# A minibinder against an Actinomycetes thioredoxin domain-containing protein

The starting design was a 67-residue minibinder that set its strands and two helices against a helical stretch of its target, a thioredoxin domain-containing protein from Actinomycetes. All structures and binding outcomes here were computed, and none came from an assay.

Target: MARRVHQPLEDQEFDFILAMAPGPVLAYFCGSWPKALEACRAMDAVVAELAEEYGTRFTAVRTDMTRCPGPTRRYAVTGAPTAVLLMDGEAVASQEGPMTREEFREFLDARL

Starting design: SEEKMERLMAEFQQFASFGKEIRDGESLLVVSIEHNGKIFSAPMKKSMTKAEARAGFRQLVERIIAN

Structure prediction before any mutation:
């Protein structure tokens, strides 16, 4: 059974998810323009697989940059997709651009 | 136990959905969980601290397991 990837629809929902997370949060930011949609769809699949594999080691959050402008500005996200690893609400790593499964695994393992 | 409650909160959080309610002119985030065909909801103020949000969610979970 795949673990849920949260998809907050506004800033307050994002902040609630962050408040309730028991540990690290992987927030990946997506846009709605054509190139962003294509790259984000591929990344959605990778993140879903990694969330299942890593279990409770992180909480996964898919964030639309335009629907959640607060977090987008807070973590200085300027492009999509962008992965941000959060600990206690603070960014400890970020990577702009699409990542393969192995690149994403390395990104997580460097910090988890 | 507290350890069991922490595990339950983490499990139920994965199934939470969100809504909005206006009460006395104030916009509230409504957190809802469907469990065994019943919907349990709790309103959350935008100004809540992390501790207050966690306490509110704990109470929601306690209501679910009591039914």
């Amino acid at each position: 059974m795949a673990r849920r990837v949260h998809q907050p629809l506004e800033d307050q929902e994002f902040d609630f998810i962050l408040a309730m997370a028991p540990g690290p949060v992987l927030a990946y930011f997506c846009g709605s323009w054509p190139k962003a949609l294509e790259a984000c769809r591929a990344m959605d699949a990778v993140v879903a697989e990694l969330a299942e594999e890593y279990g409770t080691r992180f909480t996964a959050v898919r964030t639309d940059m335009t629907r959640c402008p607060g977090p987008t500005r807070r973590y200085a996200v300027t492009g999509a997709p962008t992965a941000v690893l959060l600990m206690d609400g603070e960014a400890v790593a970020s990577q702009e651009g699409p990542m393969t499964r192995e690149e994403f695994r390395e990104f997580l393992d460097a910090r988890l | 136990s507290e350890e069991k409650m922490e595990r339950l909160m983490a499990e139920f959080q994965q199934f939470a959905s969100f809504g909005k309610e206006i009460r006395d002119g104030e916009s509230l985030l409504v957190v809802s969980i469907e469990h065994n065909g019943k919907i349990f909801s709790a309103p959350m103020k935008k100004s809540m601290t992390k501790a207050e949000a966690r306490a509110g969610f704990r109470q929601l979970v306690e209501r679910i397991i009591a039914n």

The interface centred on a hydrophobic patch formed by target Phe16, Ile17 and Met20, covered by binder Phe18, Val31, Met44 and Phe57. Around it, binder Lys20 formed a salt bridge with target Glu10, while binder Gln14 and Ala16 made backbone hydrogen bonds to target Arg4.

## The binder's strands and adjoining loop

The first trial, F18H, was expected to reduce affinity sharply. Phe18, on the binder's first strand, had rested against target Glu13, Phe16 and Ile17, and the histidine variant could not be placed reliably. A smaller, more polar ring probably made a poor cover for this oily surface.

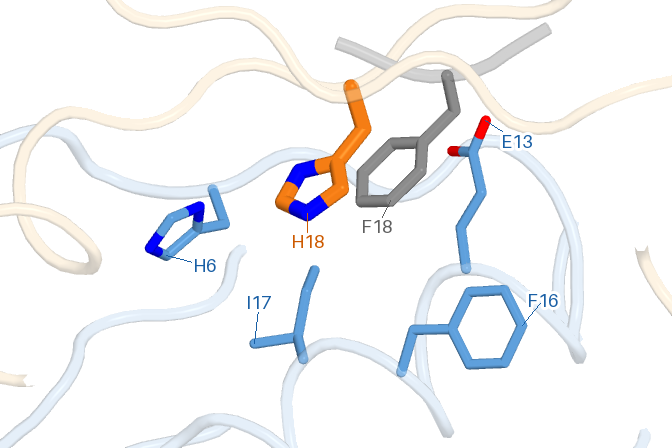
F18H beside target His6, Glu13, Phe16 and Ile17, with the old side chain in gray, the new one in orange and target residues in blue. Each close-up shows one of several predicted models, with close polar atoms joined by dashes; only those that persist from model to model count as bonds in the text.

With K20S/K45T, predicted affinity also fell steeply. Binder Lys20, on the first strand, had paired with target Glu10, whereas the binder's loop residue Lys45 only grazed target Gln12. No dependable pose emerged. Serine cannot form the salt bridge, which is a plausible cause, but the two mutations were not separated.

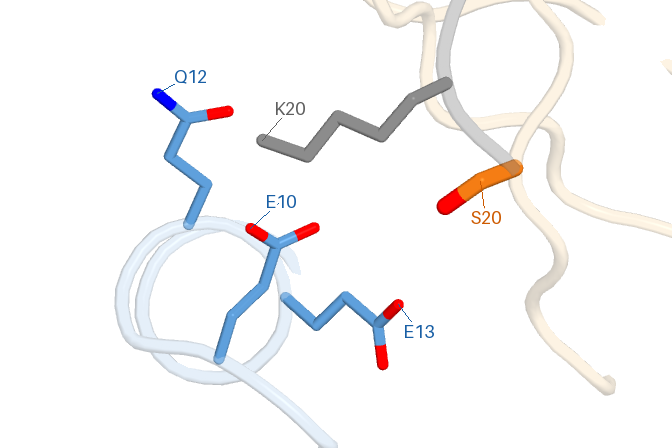
K20S with target Glu10, Gln12 and Glu13.

K45H was expected to reduce affinity. It put a shorter, mostly neutral side chain in the binder's loop and left the binding mode uncertain. Losing positive charge near an acidic stretch of the target may have mattered, but the lysine's faint contact with target Gln12 explained little.

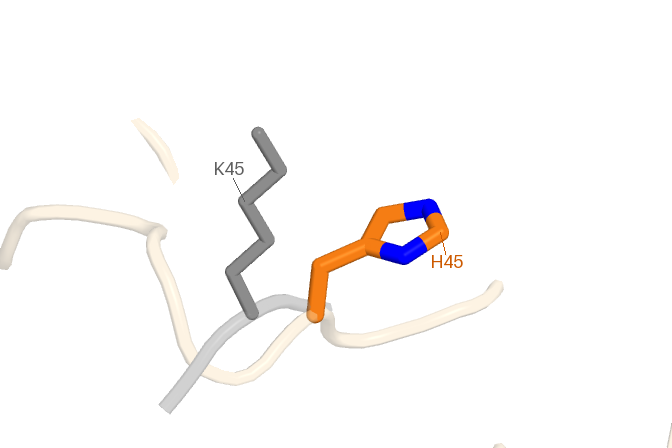
K45H, with no target residue near enough to be drawn.

Next door, K46I brought a large predicted loss of affinity. Binder Lys46 had likewise only brushed target Gln12, and the variant had no trustworthy pose. The contacts did not account for so large an effect, though a branched hydrophobic residue may have suited the loop poorly.

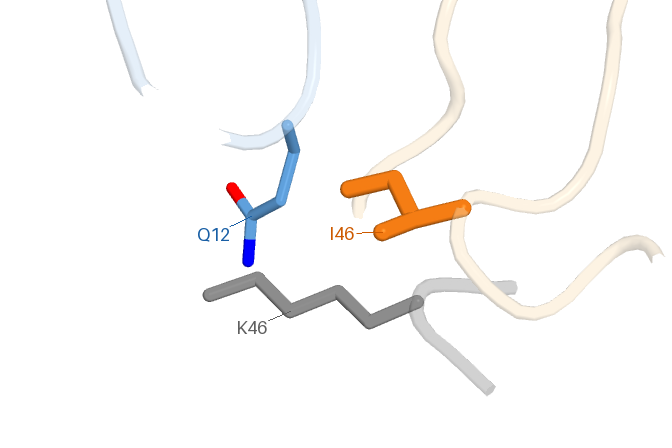
K46I with target Gln12.

On the binder's second strand, L29F was predicted to reduce affinity. Leu29 had lain against target Gln12, and the phenylalanine's contacts could not be established. A rigid ring may have been too bulky for the space.

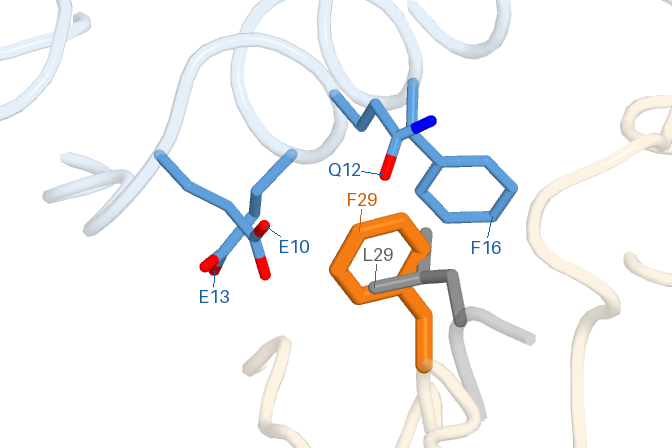
L29F among target Glu10, Gln12, Glu13 and Phe16.

Lower affinity was also expected for L29M, again without a reliable pose. Methionine is flexible and close to leucine in size, so bulk alone could not explain both results. Together they suggested that leucine's compact, branched shape fitted better beside target Gln12.

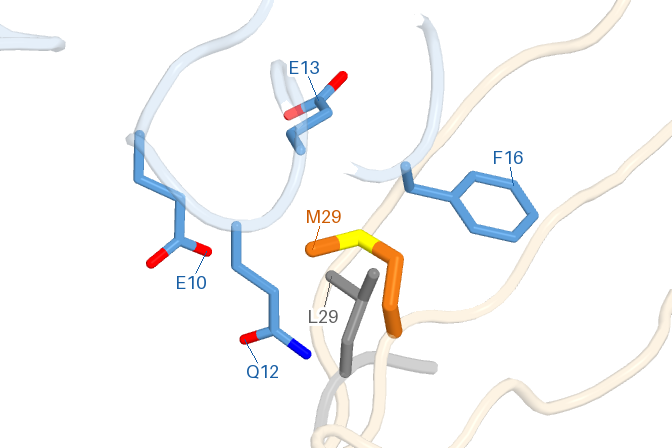
L29M among target Glu10, Gln12, Glu13 and Phe16.

Back on the first strand, F18Y was expected to reduce affinity, though less than histidine had. Tyrosine kept the ring that had met target Glu13, Phe16 and Ile17, but added a hydroxyl, and its placement was uncertain. Both substitutions were consistent with a site that disfavored polar atoms.

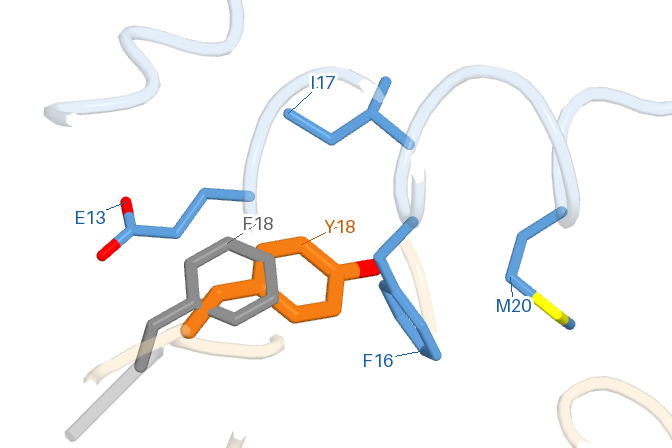
F18Y laid onto the earlier design's pose, with target Glu13, Phe16, Ile17 and Met20.

## The hydrophobic patch and its rim

A large drop in affinity was predicted for F18P/F57Y. Binder Phe18 and Phe57, the latter on the second helix, had both touched target Phe16, and the variant found no convincing pose. Proline removes an aromatic ring and a backbone NH from the strand, while tyrosine could bring a hydroxyl near target Met20. Either might have been costly.

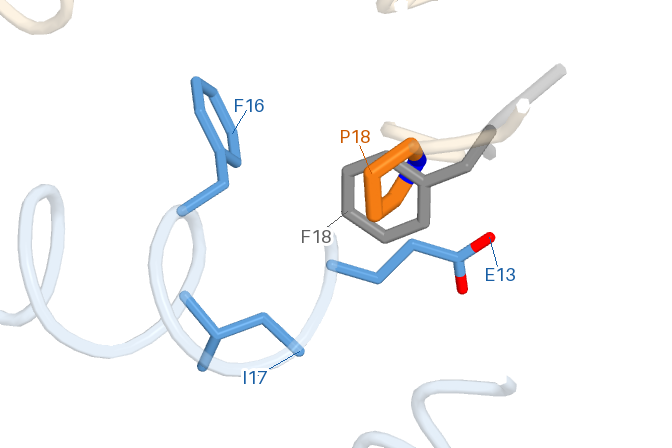
F18P laid onto the earlier design's pose, with target Glu13, Phe16 and Ile17.

R54Y/F57I, both on the binder's second helix, was expected to reduce affinity greatly. Arg54 had leaned on target Met20 and hydrogen-bonded to its backbone, while binder Phe57 had covered target Phe16 and Met20. The new contacts were unresolved, but losing the long arginine donor, the broad ring or both could have loosened this side.

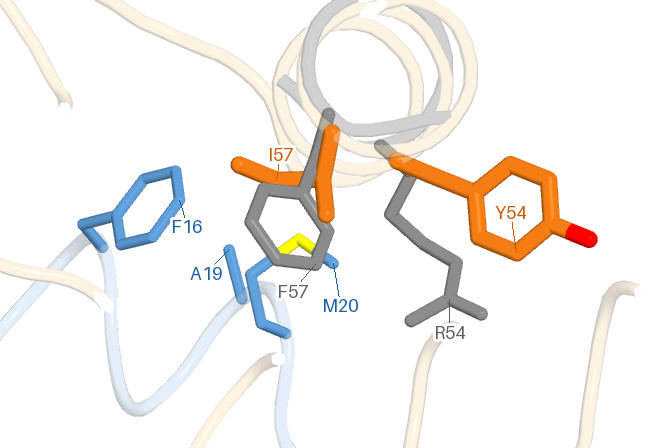
R54Y/F57I laid onto the earlier design's pose, with target Phe16, Ala19 and Met20.

Q14Y/R54W lowered the expected affinity, and the binder shifted on the target. On the binder's first helix, Tyr14 kept a backbone hydrogen bond with target Arg4, lay against target Arg3, Thr56, Phe58 and Thr59, and bonded to the backbones of Thr56 and Phe58. Binder Trp54 touched target Met20 and Pro22 but lacked arginine's hydrogen bond. Binder Gln13 also reached target Pro22, and binder Phe15 reached target Met1 and Ala2.

Meanwhile, binder Val31 and Phe57 came away from target Phe16, and binder Phe18 from target Glu13. The added contacts at the rim apparently did not repay those lost at the centre.

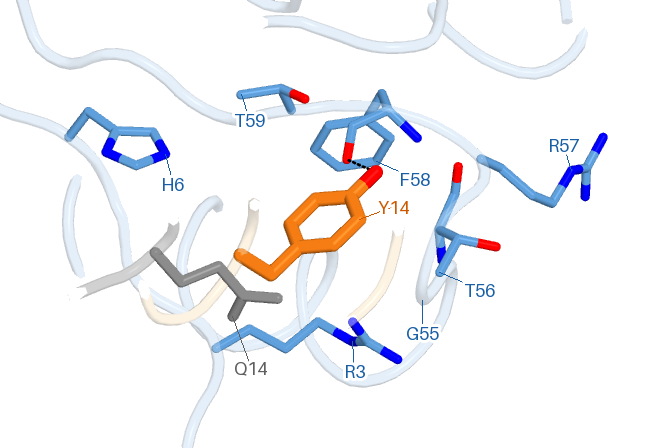
Q14Y with target Arg3, His6 and the stretch from Gly55 to Thr59.

For Q14N/V31L, the prediction was reduced affinity. Binder Gln14 had bonded to target Arg4 through its backbone, and binder Val31, on the second strand, had touched target Phe16. One side chain became shorter and the other longer, and with no secure pose this trial could not assign the loss to either.

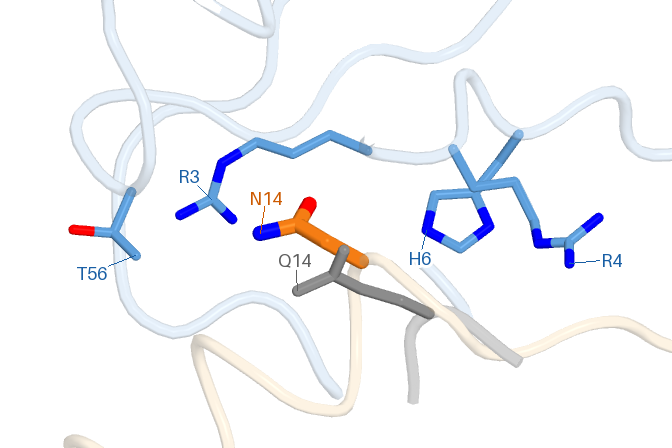
Q14N with target Arg3, Arg4, His6 and Thr56.

A53G, in the binder's second helix, was expected to reduce affinity. Ala53 had made only glancing contact with target Phe16 and Met20, and the variant's position was unclear. Glycine may have opened a small gap or made the helix less stable.

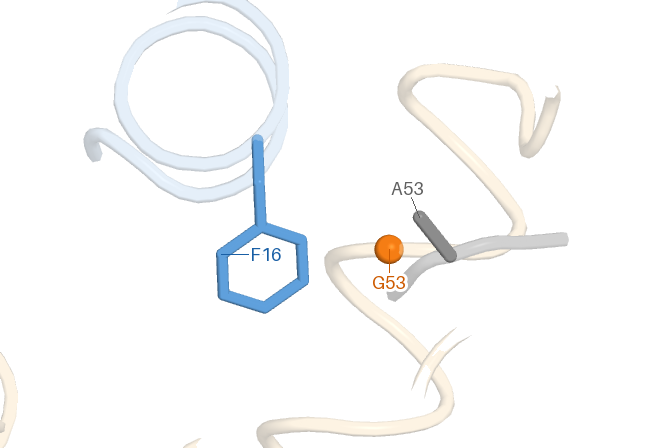
A53G with target Phe16.

On its own, V31L also reduced predicted affinity, so it could have accounted for the loss seen alongside Q14N. No firm pose was obtained. Valine favors strands, and its short side chain probably fitted against target Phe16 where leucine crowded it. The starting sequence remained the best design so far.

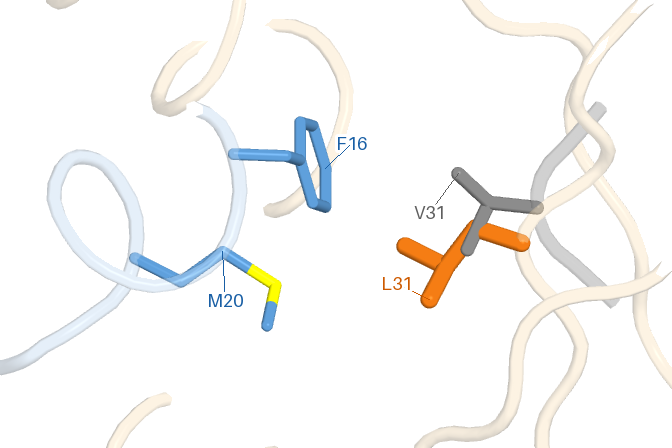
V31L with target Phe16 and Met20.

Q13F, on the binder's first helix, was expected to enhance affinity. Gln13 had touched target Met20 and hydrogen-bonded to the backbone of target Ile17. Phenylalanine gave up that bond and spread across target His6, Phe16, Ile17 and Met20. Binder Met9 also met target Met20, and binder Lys45 gained a backbone hydrogen bond to target Gln12. Burying more nonpolar surface probably outweighed the lost bond, and Q13F was carried forward.

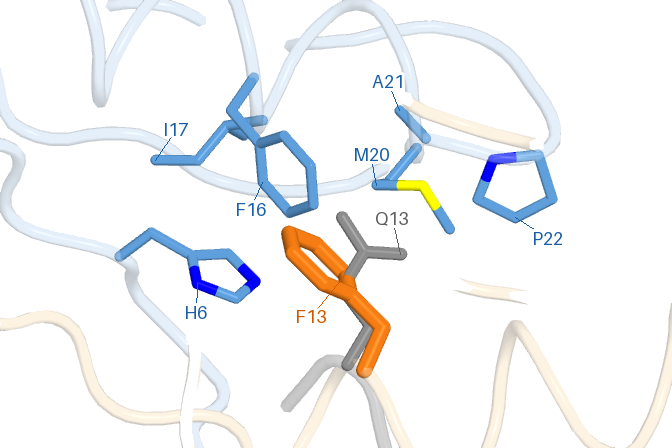
Q13F with target His6, Phe16, Ile17, Met20, Ala21 and Pro22.

Adding M44F/A53Q was predicted to enhance affinity greatly. On the binder's third strand, Phe44 kept methionine's contact with target Phe16 and added a backbone hydrogen bond to target Gln12, while binder Lys45 lost its own. Binder Gln53 sat against target Phe16, as Ala53 had after Q13F. Elsewhere, binder Phe13 gained a backbone bond to target Arg4, binder Lys20 settled against target Glu10, and binder Met9 left target Met20.

The new side chains may have enclosed target Phe16 more snugly, although neither was tested alone. Both joined the best design so far.

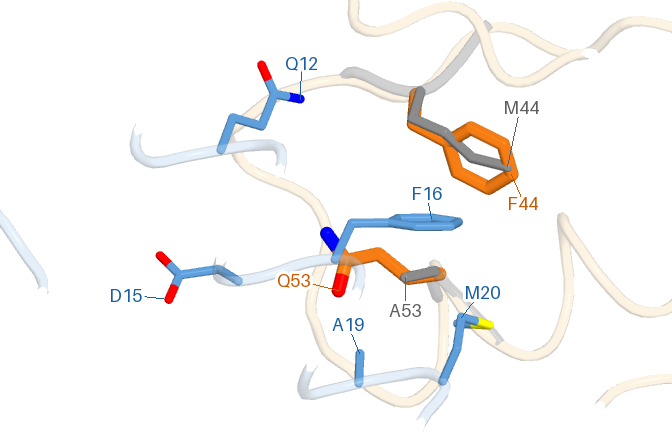
M44F/A53Q with target Gln12, Asp15, Phe16, Ala19 and Met20.

## Beside the target's N-terminal segment

Enhanced affinity was expected from A16I, in the loop after the binder's first helix. Ala16 had made a backbone hydrogen bond to target Arg4. Isoleucine bonded to target Arg3 instead, and its side chain reached target Phe16. Binder Phe13 and Gln14 lost their backbone bonds to target Arg4, and the Phe13 ring traded target Phe16 for target Ala21, Pro22 and Thr59. Isoleucine seemed to fill space beside the central patch while that ring covered neighboring surface, and the mutation was kept.

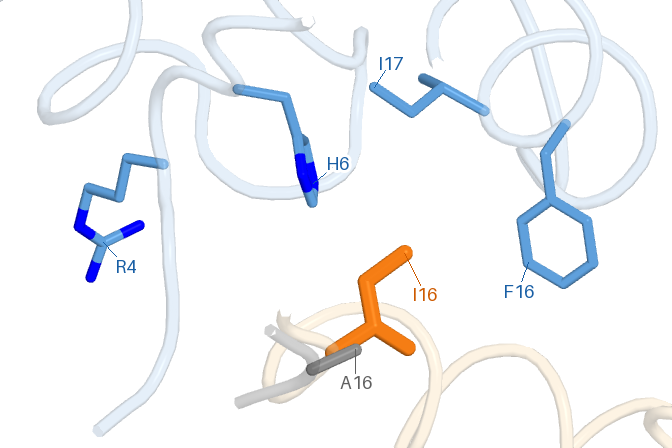
A16I with target Arg4, His6, Phe16 and Ile17.

Q14D was expected to leave affinity essentially unchanged. Binder Gln14 had touched target Ala2 and shared a backbone hydrogen bond with target Arg3. Aspartate kept the bond and exchanged the Ala2 contact for a salt bridge with target Arg4, while binder Ile16 lost its bond to target Arg3. The gains and losses may have cancelled, and glutamine stayed.

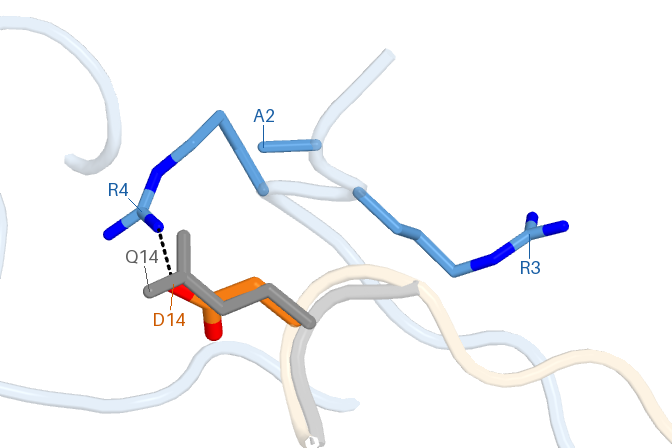
Q14D with target Ala2, Arg3 and Arg4.

## The interface as a whole

The best design overall carried Q13F/A16I/M44F/A53Q. Its interface was modelled with confidence, and its predicted affinity was far above that of the start.

Final design: SEEKMERLMAEFFQFISFGKEIRDGESLLVVSIEHNGKIFSAPFKKSMTKAEQRAGFRQLVERIIAN

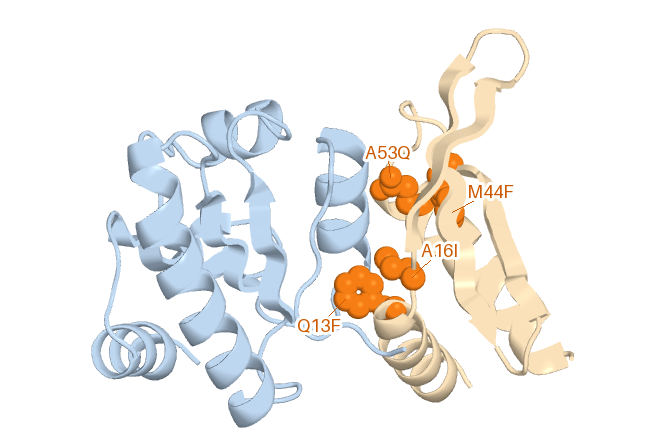
The whole final complex, with the target in pale blue, the binder in pale orange and side chains that differ from the start as orange spheres.

The predictions favored close, largely hydrophobic coverage of target Phe16, Ile17 and Met20. On the binder, that meant phenylalanine at 13 and 18, isoleucine at 16, and Phe44 with Gln53 as a pair. Binder Phe57 shared that cover, while binder Lys20 and Arg54 supplied polar links to target Glu10 and the target's Ala19 backbone, although these three were only changed in double mutants.

The predictions also favored keeping binder Leu29, Val31 and the loop lysines at 45 and 46. They went against polar rings at binder position 18, longer side chains at 29 or 31, glycine at 53, and extra rim contacts that came at the expense of packing around target Phe16.